Target, a DUF3006 family protein from Halobacteria: MSTYTAVVDRIVDGETAVLLLEESDGHDTQLDLPAGDLPTDAQREGAVLTVTLVDGAVTSIQYQPTATHERRESAQKRLDRLSTPLRERNEESADDGAEHDS

Starting binder, a nanobody: QVQLVESGGGSVQAGGSLRLSCAASGSGLVSLRMGWYRQAPGKQRELVAAINKDGSANYADFVKGRFTISRDNAKNTVYLQMNSLKPEDTAVYYCKAIAYPSDNPDEVYVYWGQGTQVTVSS

Co-folded model of the target and the binder:
């Protein structure tokens, strides 16, 4: 029995969900399944899931709405920092275009 | 909690027909989405057809109107009528069921059958 955090990377043609299963060594494994097999509120790009496999077969899928919200907020905060008006960036000495280490 | 038993597989000549059945049994059989997948040797398992509890269905493009999925909710059984069979339809066909617990919309459970062989001779 193996449990993975997964993210819905994309939905192809409204029919196929492409999941990225996050491995402990930092590599992602792609898993495709029908979008309709997901919990209803997880049938969208960016949804965070917990996926359980037994002998290589999916046996349960749990949508994680709190983790989904947290990941979206973190991504939005990074985008907001990159979209800071140029005047503010110059005051922060961003002459070379600041690279932000998250 | 849910067991799936497939039947109806076998050998048939190209152009022929087969009807697969998959019966679900056990506890918690409310609100099942069911479907058929197939796997040929050396290939990945692929969707053939799926049917929701309300009877709405979707099909893989390769089906092209040759297969029909249906269900009998009183028996918790799903059927796949396979017509105009081609040698490329040769595969093990698996039943899959998705259970949606009524009190937890964020969770689904997935059950698989053991598979039934379909062989189509030219």
């Amino acid at each position: 029995m193996s449990t993975y955090t997964a993210v819905v990377d994309r939905i192809v043609d409204g029919e196929t969900a492409v999941l990225l299963l996050e491995e402990s060594d930092g590599h992602d494994t792609q898993l495709d399944l029908p979008a309709g097999d997901l919990p209803t509120d997880a049938q969208r790009e960016g949804a965070v899931l917990t996926v359980t496999l037994v002998d290589g077969a999916v046996t349960s899928i749990q949508y994680q709405p709190t983790a989904t919200h947290e990941r979206r907020e973190s991504a939005q905060k990074r985008l907001d920092r990159l979209s800071t008006p140029l005047r503010e960036r110059n005051e922060e000495s961003a002459d070379d275009g600041a690279e932000h280490d998250s | 909690q849910v067991q799936l038993v497939e039947s109806g597989g076998g050998s048939v000549q190209a152009g022929g027909s087969l009807r697969l059945s998959c019966a679900a049994s056990g506890s918690g059989l409310v609100s099942l989405r069911m479907g058929w997948y197939r796997q040929a040797p050396g290939k990945q398992r692929e969707l053939v057809a799926a049917i929701n509890k309300d009877g709405s269905a979707n099909y893989a493009d390769f089906v092209k109107g040759r297969f029909t999925i249906s269900r009998d909710n009183a028996k918790n059984t799903v059927y796949l009528q396979m017509n105009s069979l081609k040698p490329e339809d040769t595969a093990v066909y698996y039943c899959k069921a998705i259970a949606y617990p009524s009190d937890n919309p964020d969770e689904v459970y997935v059950y698989w059958g053991q598979g039934t062989q379909v062989t189509v001779s030219s």

The site comprises a target strand from V58 to Y63, a short helical turn at G36 and D37, and the loop that follows it. Numbering runs sequentially along each chain, not by an antibody scheme. The binder's CDR3 lies along the strand, with D106, V108 and V110 making backbone hydrogen bonds to target Y63, I61 and T59, respectively. Binder R33 and K96 form salt bridges with target D37. All structures and outcomes here are computed, not measured. Each variant is built on and compared with the reference, the best design up to that point.

With D106->H in CDR3, the modelled interface is essentially unchanged. The aspartate sits near the like charge of target D41. Histidine removes that pairing, keeps its hold on target Y63 and reaches P65, but loses a backbone hydrogen bond to Q62. These effects may cancel, and the starting design remains the reference.

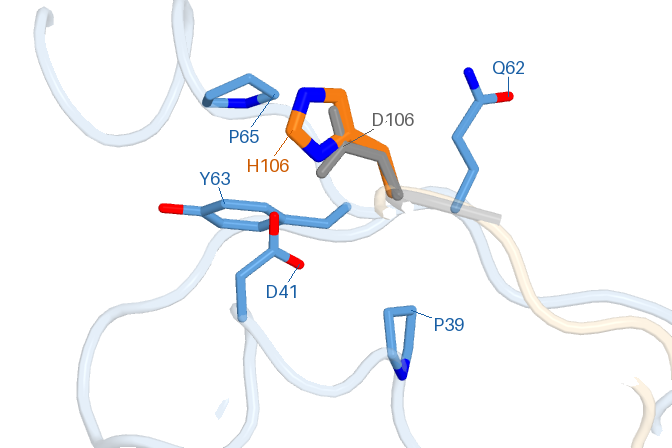
D106->H near target D41, Q62, Y63 and P65, with the old side chain in gray, the new one in orange and target residues in blue. In every panel, a dashed line is a polar contact in that particular model; the description keeps to bonds found in a majority of the models.

K53->R/D106->N is predicted to boost binding and becomes the reference. Position 53, in CDR2, has no persistent contact with the target as either residue. N106 sheds the negative charge and lies against target Y63 and P65, while binder Y109 loses contact with target S60. Histidine makes the same contacts at 106 without benefit, so charge relief alone does not explain the gain, and neither substitution can be given sole credit.

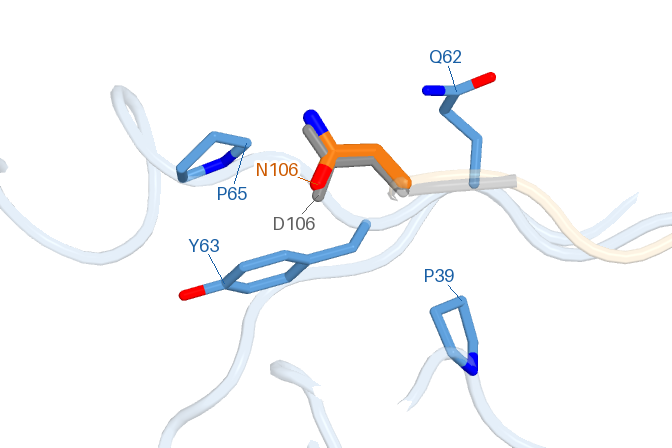
D106->N beside target Q62, Y63 and P65.

N104->Y/N106->Y, both in CDR3, is expected to hurt. Y104 only grazes target Q62, and Y106 reproduces the contacts of the asparagine. Binder Y109 regains target S60, while framework L47 loses target P34. The large rings add little new contact, but the cause of the decline is unclear.

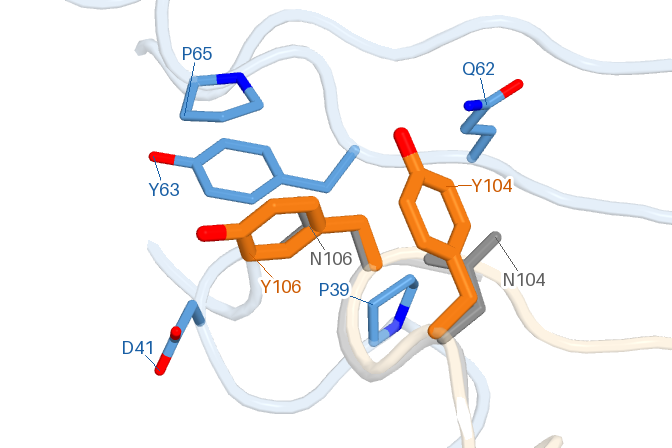
N104->Y/N106->Y near target D41, Q62, Y63 and P65.

R33->E/V110->D is predicted to destabilize the complex severely. The variant cannot be placed on the target with confidence, so only the former contacts offer clues. In the reference, R33 of CDR1 pairs with target D37, and V110 rests on target V58 and T59. Replacing both with acids probably turns attraction to D37 into repulsion and puts a charge where a nonpolar group fits.

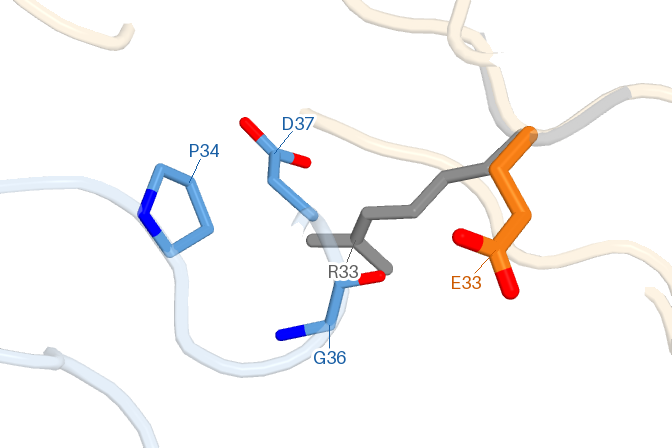
R33->E, overlaid on the reference pose, near target P34, G36 and D37.

With N104->Y/V108->R, the modelled interface deteriorates sharply. Again, no reliable binding geometry emerges. N104 has no lasting contact to lose, whereas V108 nestles against target P39 and I61. A long, charged arginine plausibly suits that hydrophobic spot poorly, although its effect is not separated from that of Y104.

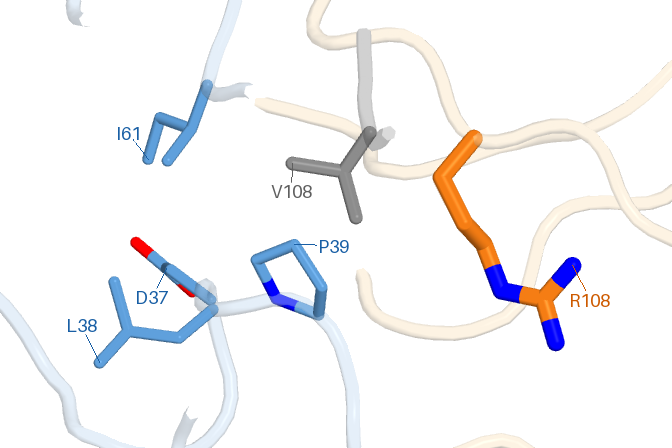
V108->R, overlaid on the reference pose, near target D37, L38, P39 and I61.

I98->V/E107->T, both in CDR3, is predicted to stabilize the complex and is carried forward. The smaller V98 still touches target D37. T107 exchanges the glutamate's contact with target Q62 for light touches on P39, I61 and Q62. Binder Y109 returns to target S60, and L47 leaves target P34. Threonine favors strand conformations and removes a negative charge facing an acidic target, either of which could help, but the two substitutions are not tested apart.

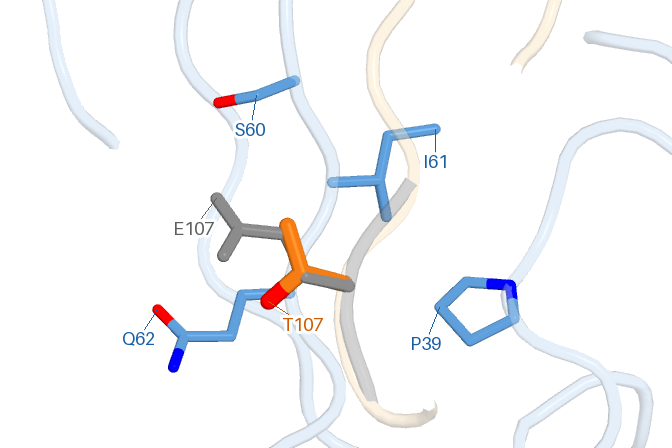
E107->T beside target P39, S60, I61 and Q62.

Y100->F/T107->Q leaves predicted binding about where it was. Without its hydroxyl, CDR3 residue 100 gives up a hydrogen bond to the backbone of target G36 and leans on D37 instead. Q107 hydrogen-bonds to the backbone of target I61 and lies against Q62, and binder N106 gains a backbone hydrogen bond to Q62. The added polar contacts bring no net advantage, so the reference stands.

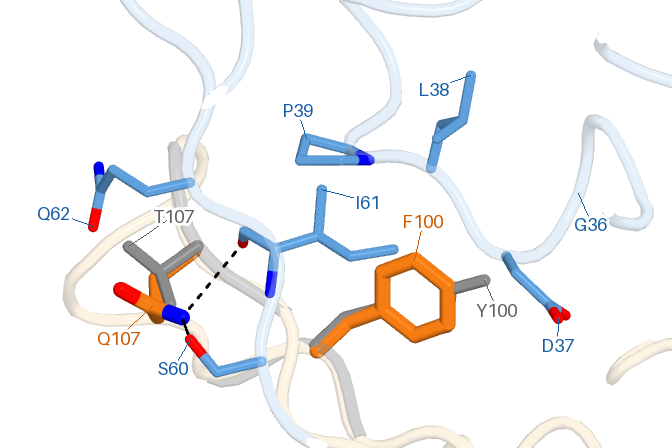
Y100->F/T107->Q near target G36, D37, I61 and Q62.

R33->Y/V110->F is predicted to diminish binding. Tyrosine cannot replace the arginine's salt bridge and merely brushes target D37, which binder V98 also stops touching. F110 retains the valine's contacts and extends to target D37 and I61. The lost charge pair is a likely cause, and the ring's wider reach does not make up the deficit.

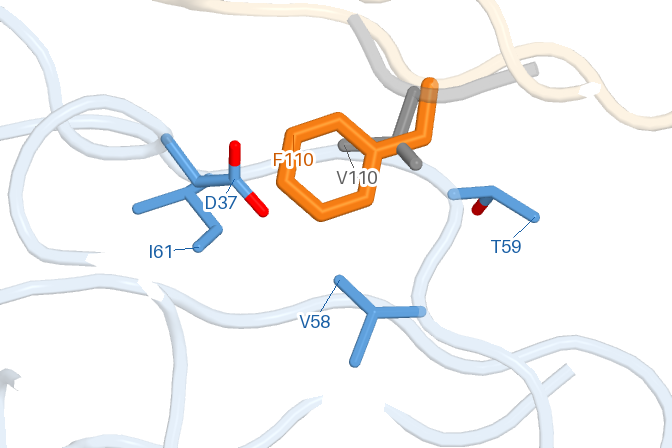
V110->F among target D37, V58, T59 and I61.

R33->Y/V108->I is expected to hurt considerably. The salt bridge from position 33 and the V98 contact with target D37 disappear as before. I108 preserves the contacts with target P39 and I61 but also presses on D37. The steeper decline suggests that extra bulk is less welcome at 108 than at 110, at least alongside Y33.

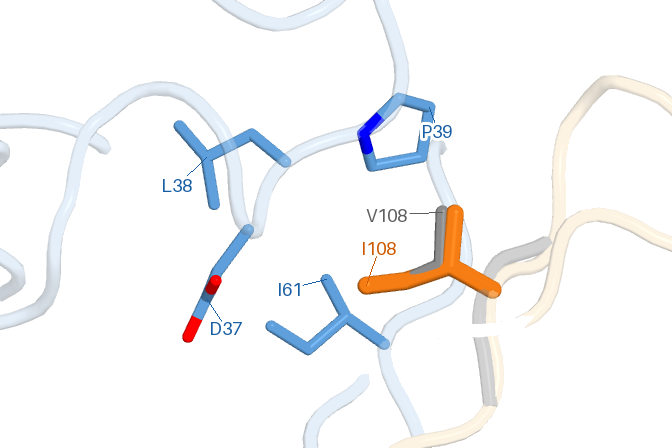
V108->I among target D37, L38, P39 and I61.

Y109->I/V110->E is predicted to diminish binding greatly. I109 makes only faint contact with target T59 and S60, where the tyrosine rested on S60. E110 keeps the backbone hydrogen bond to target T59 but brings its carboxylate close to D37. Binder Y100 shifts its hydrogen bond from target G36 to T40, and framework W112 loses one to the backbone of target V58. Repulsion from D37 is a reasonable inference, consistent with the earlier variant carrying D110.

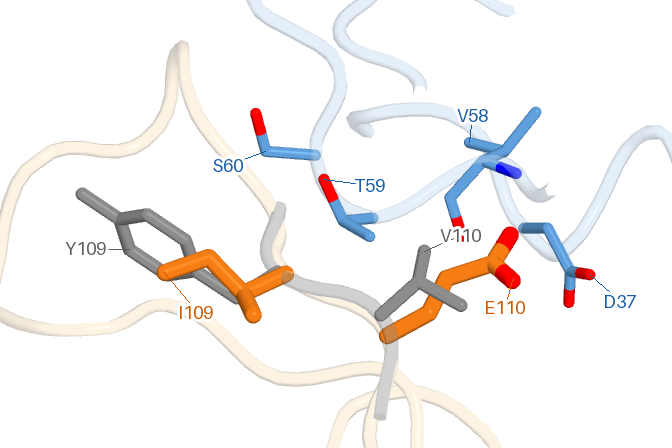
Y109->I/V110->E near target D37, V58, T59 and S60.

With P101->Y in CDR3, the modelled interface improves, and this variant becomes the reference. Neither residue makes sustained contact with the target. Binder T107 settles against target Q62, while the hydrogen bonds from binder Y100 to target G36 and from binder W112 to target V58 are lost. The contacts do not account for the gain. Removing proline's backbone constraint may let the loop sit more comfortably.

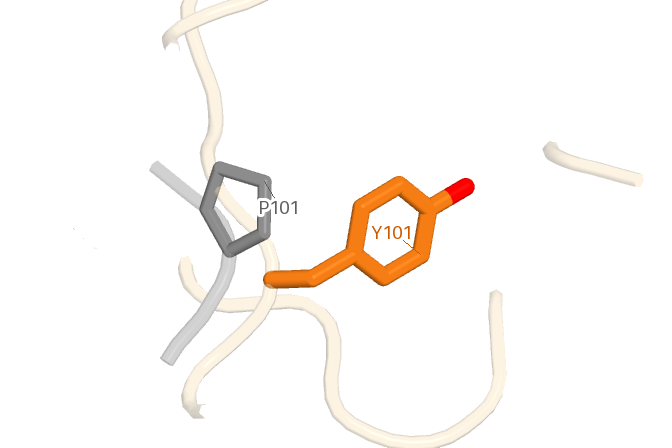
P101->Y, with no target residue close enough to be drawn.

V108->W/V110->F is predicted to destabilize the complex. Both backbone hydrogen bonds to the target strand survive. However, W108 loses the valine's side-chain contact with target I61 and spreads across D37, L38, P39 and T40, while F110 adds contacts with target L33, D37 and I61. The rings touch more of the target but may crowd the region around D37.

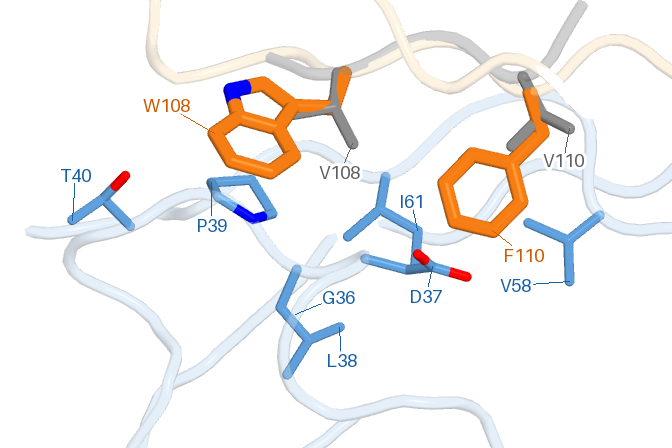
V108->W/V110->F near target D37, L38, P39, V58 and I61.

The modelled interface also deteriorates with S102->P/V108->W. CDR3 position 102 stays clear of the target, although proline could restrict the loop. W108 again trades packing against target I61 for D37 and L38 while keeping P39. The recurrence suggests that tryptophan is too large for the space valine fills.

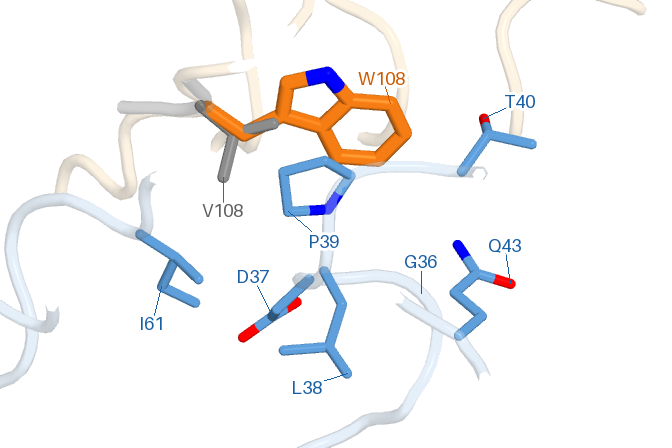
V108->W near target D37, L38, P39 and I61.

N58->T/V108->W is expected to hurt badly. In CDR2, threonine loses the asparagine's marginal contact with target E15. W108 lies over the target from D37 to T40, again without packing against I61. The tryptophan probably contributes, but so slight a contact change at 58 does not readily explain the size of the decline.

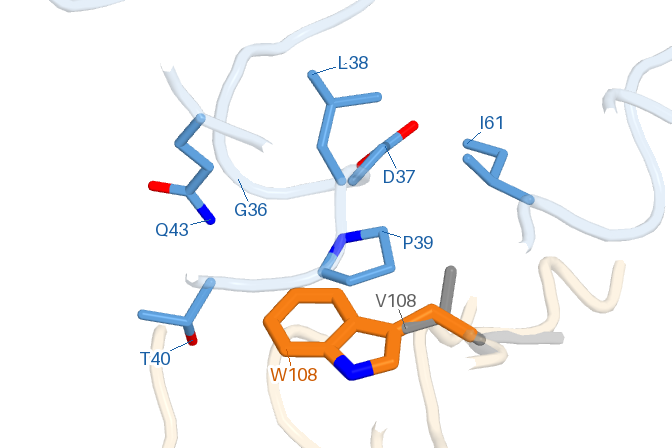
V108->W alongside target D37, L38, P39 and T40.

L32->F/V98->Y is predicted to destabilize the complex markedly. CDR1 position 32 skims the target around G36 and L38 with either side chain. Y98 gains a hydrogen bond to target D37, but binder K96 loses its salt bridge to that residue, and binder V108 no longer rests against target I61. The larger residue at 98 seems to displace interactions worth more than the one it adds, though F32 may share responsibility.

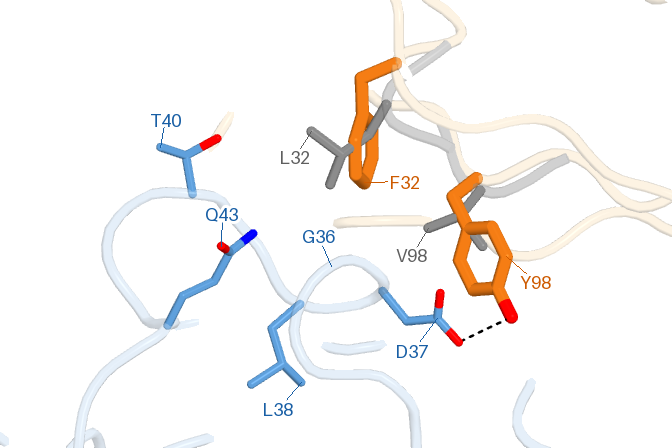
L32->F/V98->Y near target G36, D37, L38 and T40.

With N52->A/V108->W, the modelled interface deteriorates steeply. Alanine removes a glancing CDR2 contact with target G36. W108 once more leans on target D37, L38 and P39 instead of I61, and binder N106 loses its side-chain contact with target Y63. Every variant containing W108 fares worse, which implicates the tryptophan even though it is never tested alone.

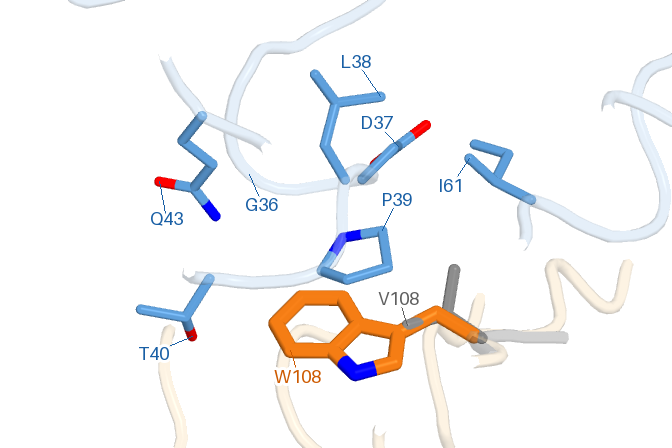
V108->W beside target G36, D37, L38 and P39.

V110->F alone has no appreciable effect on predicted binding and is not retained. The ring keeps the valine's contacts with target V58 and T59, including the backbone hydrogen bond, and adds D37 and I61. Position 110 thus appears to tolerate bulk without profiting from it. This points to Y33 and W108 as the likelier liabilities in the earlier variants containing F110.

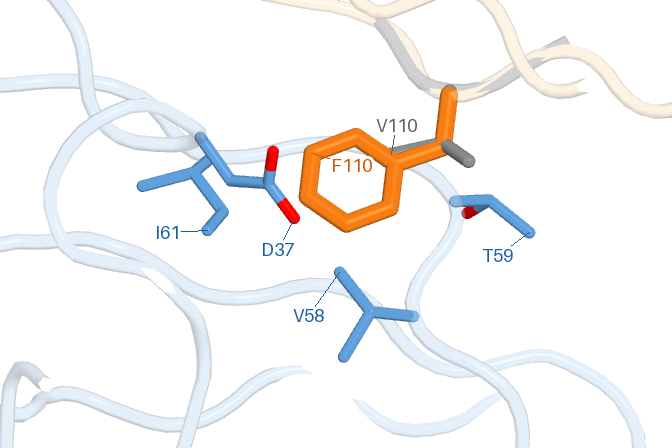
V110->F against target D37, V58, T59 and I61.

The best design carries K53->R/I98->V/P101->Y/D106->N/E107->T. Its interface is modelled with confidence, and it is predicted to bind far better than the starting nanobody.

Final sequence: QVQLVESGGGSVQAGGSLRLSCAASGSGLVSLRMGWYRQAPGKQRELVAAINRDGSANYADFVKGRFTISRDNAKNTVYLQMNSLKPEDTAVYYCKAVAYYSDNPNTVYVYWGQGTQVTVSS

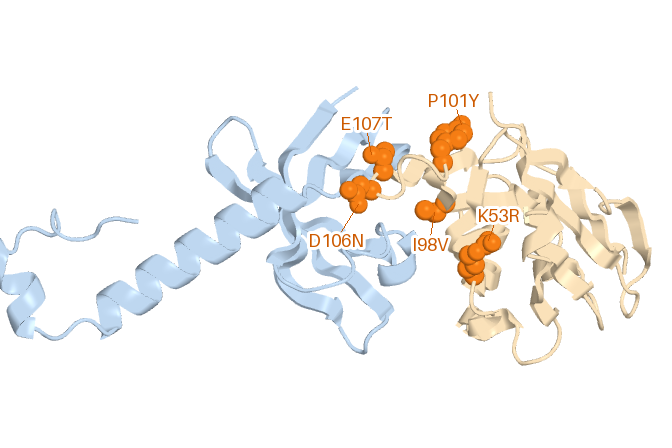
The final complex, with the target in pale blue, the binder in pale orange and the side chains that differ from the start as orange spheres.

The predictions favor a binder that pairs its CDR3 backbone with the target strand and offers positive charge to target D37. Binder positions 106, 108 and 110 carry the strand pairing, while R33 and K96 supply the salt bridges, with a compact residue such as valine at 98 beside them. Position 108 is best served by valine against target P39 and I61, and position 110 by a hydrophobic side chain against target V58 and T59, where valine suffices. Neutral residues at 106 and 107, with Y109 over target S60, complete the preferred strand. Tyrosine is favored over proline at 101, apparently for indirect reasons.

The changes to avoid, all inferred from paired substitutions, are replacing R33, placing an acid at 110, putting a larger or charged residue at 108, and introducing an aromatic ring at 98. Added contacts alone do not improve predicted binding to this target, particularly when they come at the expense of the D37 salt bridges or the close fit against I61.